# Shaping a minibinder for a DUF1285 protein

A phenylalanine on a β-strand marks this site on the target, a DUF1285 domain-containing protein from Gammaproteobacteria. It belongs to a hydrophobic patch rimmed by charged residues, and the starting design, a 91-residue helical minibinder, meets it with helices 2 and 4. All structures and outcomes here come from computation, with nothing measured in the laboratory.

Target sequence: MMVDAARGTGTKRAAEFLIDREGVWHHRGSPIKRESMVRLFAGMLCQNESGYFLRTPDQMVRVEVQDAPFLVTDCEFIRVDDQPELWMTTNLGERYPVGEEYPLVLRTDVTRNETRVYLLIRNGLTALVHRNVFYRLVDVAQTDPHSGKQGIRSRSGFYPLH

Starting binder sequence: MEETIEEIKEEIKKFKKKYFLIKKNFKFLILQAKKLKEVLEEEGVDFKVLQYIAEKILEILKKKDEKKFELTEYVLNFLLSKIFKKFLEKQ

The predicted pose of the binder on its target:
Amino acid sequence: MMVDAARGTGTKRAAEFLIDREGVWHHRGSPIKRESMVRLFAGMLCQNESGYFLRTPDQMVRVEVQDAPFLVTDCEFIRVDDQPELWMTTNLGERYPVGEEYPLVLRTDVTRNETRVYLLIRNGLTALVHRNVFYRLVDVAQTDPHSGKQGIRSRSGFYPLH
Amino acid sequence: MEETIEEIKEEIKKFKKKYFLIKKNFKFLILQAKKLKEVLEEEGVDFKVLQYIAEKILEILKKKDEKKFELTEYVLNFLLSKIFKKFLEKQ
């Protein structure tokens, strides 16, 4: 195989970094074991029309993302000023309140013929809601009286689960 | 490690006037600084570097000064670039 270039020349090549379907980061085929380094690199992650990249002022290195770059592994419901807030925790330990800035979005997984729920974090970067968290959300879902859909209320919004 | 502080000072001098503002996300910048601090502590980096980073975070927290945001962002990105290069070279 040819030496892999960061941008490629029209032939698909193995990216130097990979984020697998479980949210595990790999460098050149090996899991990155140092969690602090993964958290740091996650802040360098960006997305454009060509895919995902780790970006610094003088470097831009391709990242293959098999599903979503992040994974939601836990959630918590709290009340703030009498409003319900759903908070989600990612596999990298970051917490986000579900709402207008960090909405839940639905995407269809054509491979499995199912709809999956993602948390939108920033600039197109998402976290897949882990199946266990999804089941917890379904267990407490409410019906929106206007749409008839089952979903979650958080802050001033309603987020369908299907 | 002593040279890292001097390198930061030099980068600050280089870019002081070039930056213009769009929308700043102070929360994201603080989070990035905390991640960087954690990595530097694990590397055993000189206490002086850690103090410099902490002072910059404190400046952001006390005042939402757009010029200090740009400068802090630039310094963090410079340090991040050095750490990333070191990681890539370890192979």

Each step mutates the working design, the best binder so far, and is compared with it.

## Step 1

Q: What does E38D/Q91R do to the starting binder?

A: It comes out behind in the prediction. In helix 2, E38 forms a salt bridge with target R39 and rests on target S36, but the shorter aspartate only grazes them. At the binder's tip, R91 trades packing against target R28 for a backbone hydrogen bond. The lost bridge may be the cost, and neither mutation is kept.

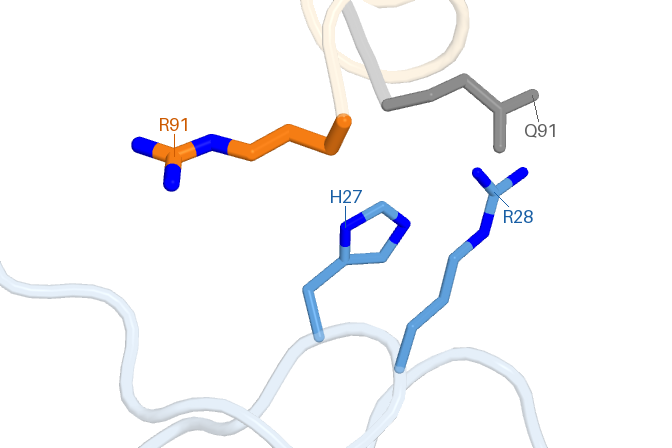
Q91R near target H27 and R28, with the old side chain gray, the new one orange and target residues blue. These views use one predicted model apiece and draw its polar contacts as dashes; a bond that most other predictions lack is treated as absent in the text.

## Step 2

Q: How does Q32L/L80Q fare?

A: The prediction puts it far behind. Binder Q32 lies against target G43, and L80 in helix 4 covers target L40. The variant has no reliable placement on the target. A polar amide probably suits that leucine poorly, although Q32L could share the blame.

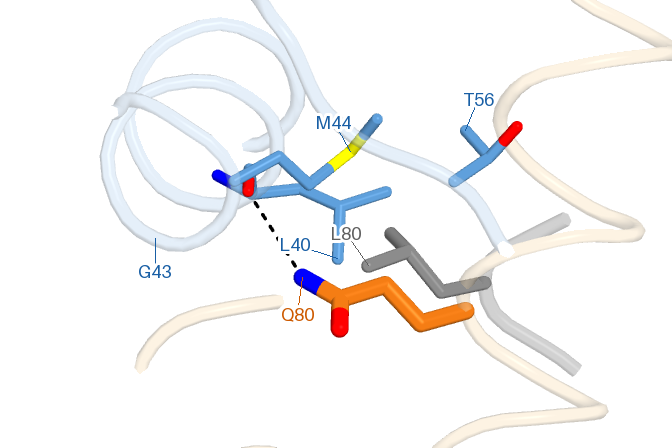
L80Q with target L40, G43, M44 and T56.

## Step 3

Q: What follows from Q32Y/K85R?

A: The pair comes out level and is not adopted. Binder position 32 shifts its contact from target G43 to L40, while R85 preserves the lysine's salt bridge to target D58. A few neighboring contacts fade, including binder V39's backbone hydrogen bond to target R34, with no clear net effect.

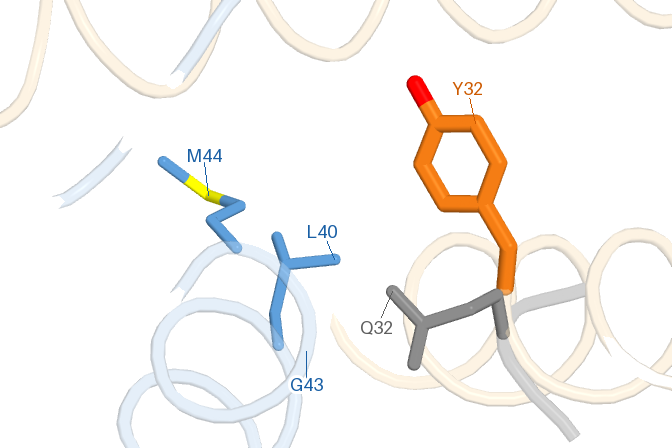
Q32Y beside target L40, G43 and M44.

## Step 4

Q: What about two tyrosines, K85Y/Q91Y?

A: This variant falls behind in the prediction, and its pose is uncertain. Tyrosine cannot supply the charge that binder K85 offers target D58, a plausible reason for the decline. It also replaces binder Q91 beside target R28, so the cause is not isolated.

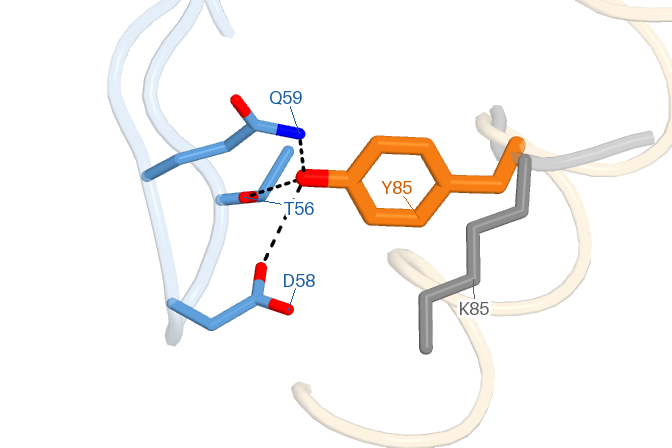
K85Y near target T56, D58 and Q59.

## Step 5

Q: What happens with F28L/L36F in helix 2?

A: It lands far behind, with no dependable model of the complex. Binder F28 lies against target G43 and R122, while binder L36 just brushes target L40. Leucine may cover less of the surface around the glycine, or the new ring at 36 may crowd the interface.

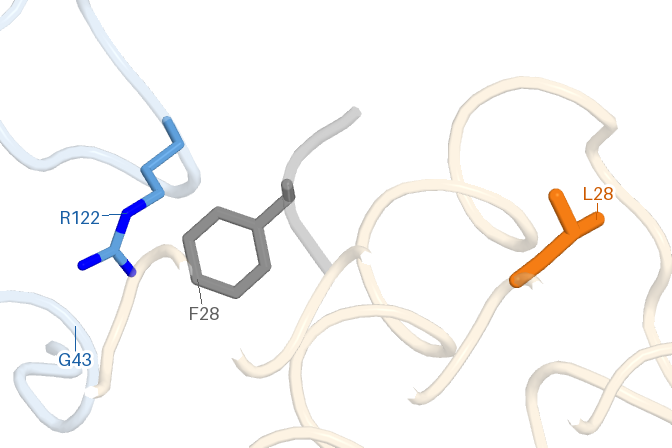
F28L, overlaid on the working design's pose, with target G43 and R122.

## Step 6

Q: How does I83M/F87W in helix 4 compare?

A: It comes out far ahead in the prediction and becomes the working design. Binder W87 meets the same target residues as the phenylalanine did: F17, H27, I32, M37 and F41. Its larger ring probably fills this mostly hydrophobic pocket more completely. Binder M83 only skims target L40, whereas isoleucine pressed on both M37 and L40. The contacts point toward tryptophan, but neither mutation is tested alone.

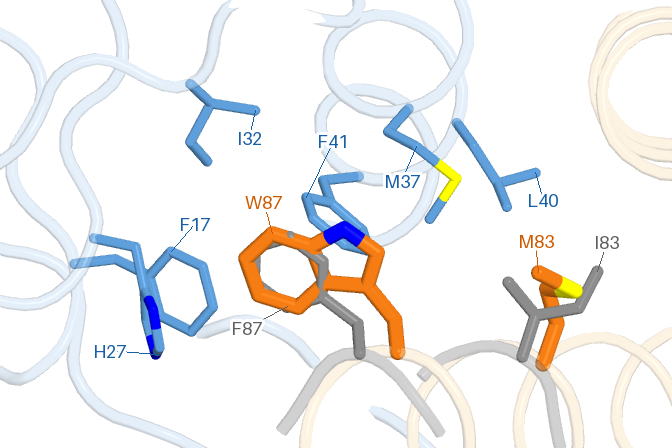
F87W and I83M among target F17, H27, I32, M37, L40 and F41.

## Step 7

Q: Where does V39M/W87M leave the binder?

A: Far behind, and without a trustworthy pose. Methionine replaces the broad ring of binder W87 with a thin, flexible chain that may underfill the pocket. It also lengthens binder V39, which nestles against target S36, M37 and L40 and may have little room to spare.

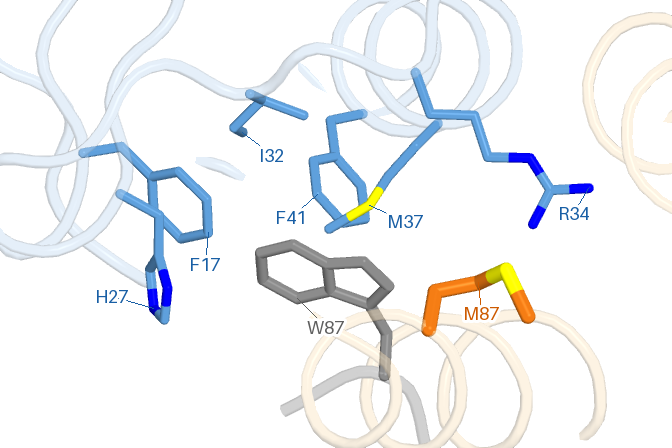
W87M with target F17, H27, I32, R34, M37 and F41.

## Step 8

Q: What is the effect of E38R/L88Y?

A: The prediction places it far behind and cannot dock it with confidence. Arginine at binder position 38 would face target R39 with a like charge, undoing the salt bridge. Binder L88, in light contact with target E16, F17 and H27, also becomes bulkier, and that effect cannot be separated out.

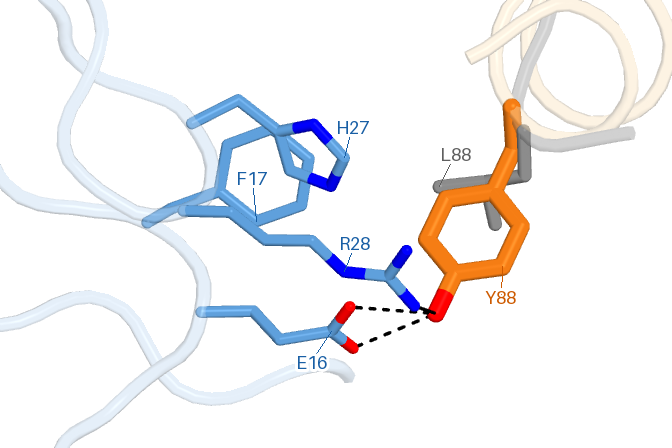
L88Y near target E16, F17, H27 and R28.

## Step 9

Q: How does the binder respond to L36Q/E42A?

A: It drops far behind, with no settled position on the target. Binder E42 forms a salt bridge with target R34 and a hydrogen bond with target S36, and an alanine side chain can do neither. Binder L36, by now resting on target L40, turns polar as well. Either loss could matter.

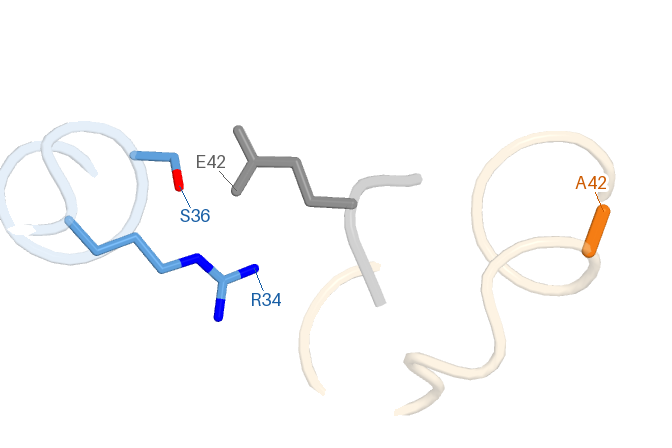
E42A, overlaid on the working design's pose, with target R34 and S36.

## Step 10

Q: What comes of E38D/Q91S?

A: This pair finishes far behind in the prediction, and its placement is unreliable. Both side chains get shorter: binder Q91 now leans on target H27, and E38 reaches target R39. As in step 1, aspartate keeps the charge but probably lacks the reach.

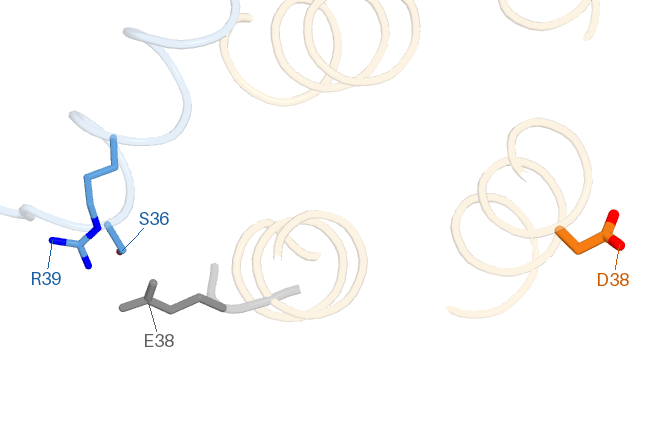
E38D, overlaid on the working design's pose, with target S36 and R39.

## Step 11

Q: What does Q32T/E43W bring?

A: A result far behind the working design, with no convincing pose. Binder Q32 now hydrogen-bonds to the backbone of target G43, which threonine may be too short to reach. Tryptophan removes the salt bridge between binder E43 and target R34, so helix 2 may lose polar anchors at both places.

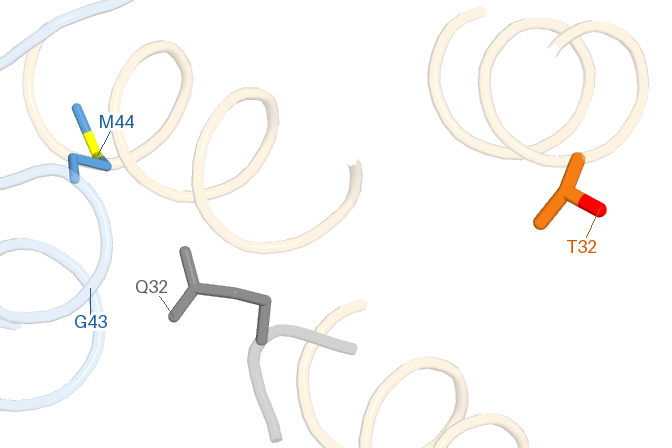
Q32T, overlaid on the working design's pose, with target G43 and M44.

## Step 12

Q: How does K35R/F84L turn out?

A: It comes out ahead in the prediction, and both mutations carry forward. Binder R35 retains the lysine's salt bridge to target E94 and its contact with target R39 and L40. Its guanidinium group, rich in hydrogen-bond donors, also engages the backbone of target R39 and L92.

Binder L84 stays against target F17, F41, M44 and L54 but leaves Q59 and V61. Nearby, binder L80 gains contact with target M44, and binder L31 with target E94. The new hydrogen bonds, a closer fit around the smaller leucine, or both could explain the gain.

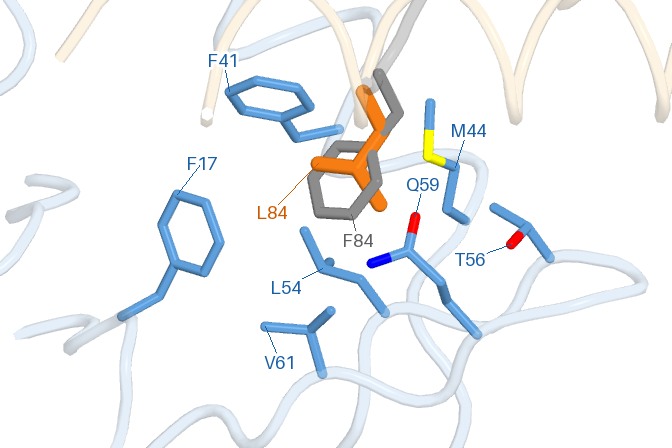
F84L with target F17, F41, M44, L54, T56, Q59 and V61.

## Step 13

Q: What does D65P/L80N do?

A: It trails far behind in the prediction. Binder N80 still meets target M44 but loses L40, and binder R35 no longer packs against target E94. As in step 2, a polar residue at 80 seems ill suited to this greasy surface. Binder position 65 lies in a loop off the interface, though proline there could alter the fold.

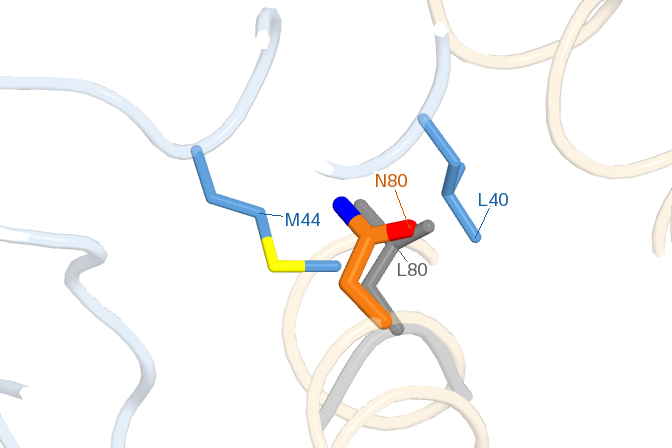
L80N beside target L40 and M44.

## Step 14

Q: What about L29A/Q91N?

A: The two designs come out about even, so the working design stands. Binder position 29 has no lasting contact with the target either way. N91 only grazes target H27, where glutamine rested against it, suggesting that this terminal contact contributes little.

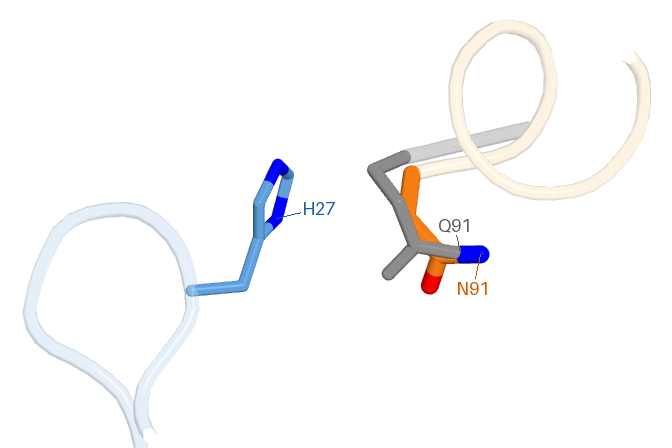
Q91N next to target H27.

## Step 15

Q: How does K63E/K90N compare?

A: It is neither ahead nor behind, and is not kept. Binder positions 63, in helix 3, and 90, in helix 4, make no steady contact with the target before or after. That probably explains why removing these positive charges matters so little.

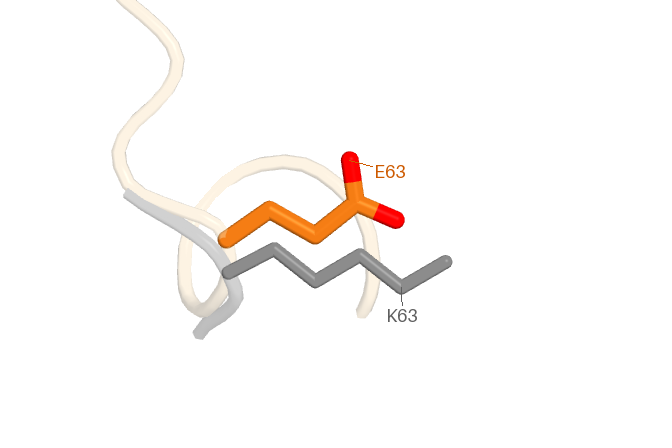
K63E, with no target residue near enough to draw.

## Step 16

Q: What results from E38D/L88A?

A: The variant comes out far behind in the prediction. Binder D38 loses hold of target S36 and R39. Binder L88 now sits against target E16, F17 and H27, whereas alanine leaves F17 and merely brushes the others. Binder L31 also parts from target E94. Lost reach and lost hydrophobic cover may both contribute.

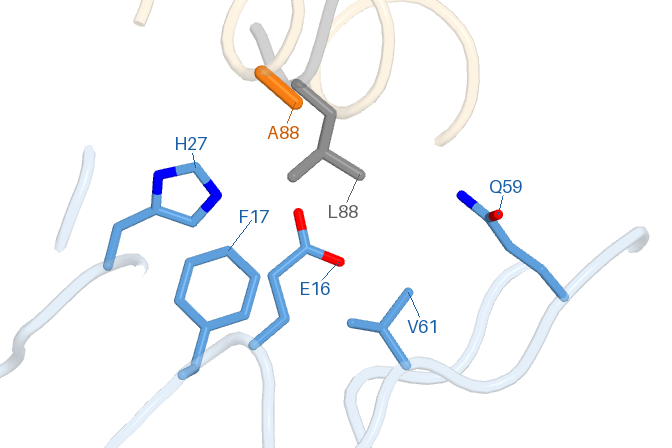
L88A with target E16, F17, H27, Q59 and V61.

## Step 17

Q: How does Q32L/L80Q fare on the current working design?

A: It ends far behind, as in step 2, again without a credible pose. A leucine side chain cannot make binder Q32's hydrogen bond to target G43, and glutamine puts a polar group where binder L80 covers target L40 and M44. Every variant with a polar residue at 80 falls far behind, though each carries a second mutation.

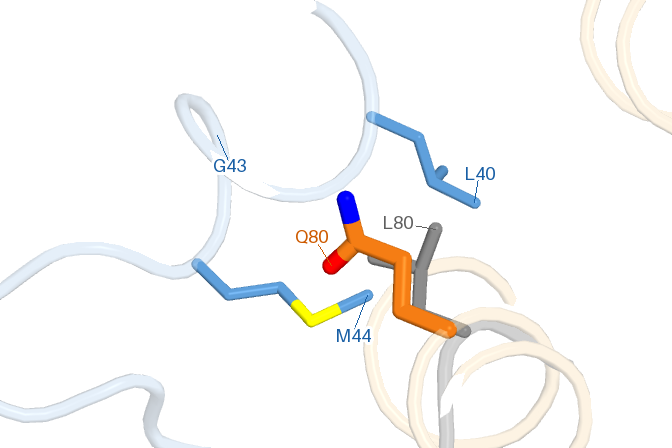
L80Q with target L40, G43 and M44.

## The resulting design

The best design is that of step 12, carrying K35R/I83M/F84L/F87W. It comes out far ahead of the start in the prediction, with a confidently modelled interface.

Final binder sequence: MEETIEEIKEEIKKFKKKYFLIKKNFKFLILQAKRLKEVLEEEGVDFKVLQYIAEKILEILKKKDEKKFELTEYVLNFLLSKMLKKWLEKQ

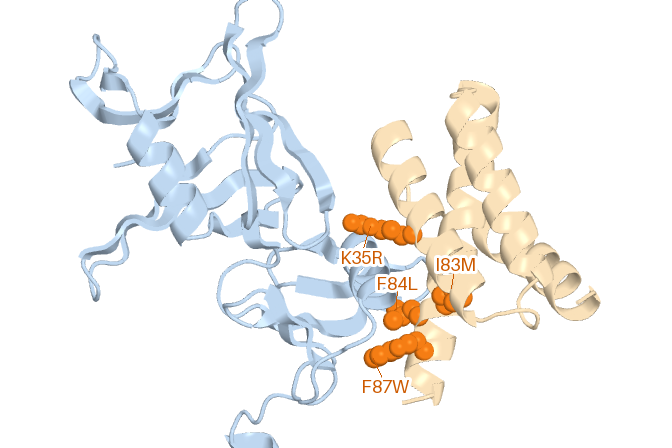
The final complex, with the target pale blue, the binder pale orange and side chains that differ from the start as orange spheres.

## What this target wants

The predictions favor a hydrophobic face on binder helix 4: tryptophan at 87 in the pocket around target F17 and F41, leucine at 80 over target L40 and M44, and leucines at 84 and 88 against target F17. On helix 2, they favor keeping phenylalanine at 28 by target G43 and a compact valine at 39 by target M37.

Around this core, they favor long side chains of complementary charge. Binder R35 pairs with target E94, binder E38 with target R39, binder E42 and E43 with target R34, and lysine or arginine at binder position 85 with target D58. Binder Q32 reaches the backbone of target G43, though tyrosine appears tolerated there. Binder positions 29, 63 and 90 look permissive, and 91 accepts asparagine.

Because mutations come in pairs, these individual preferences remain inferences. The predictions argue against polar residues at binder position 80, smaller side chains at 87 or 88, shortening or reversing the acid at 38, and removing the charges that face target R34 and D58.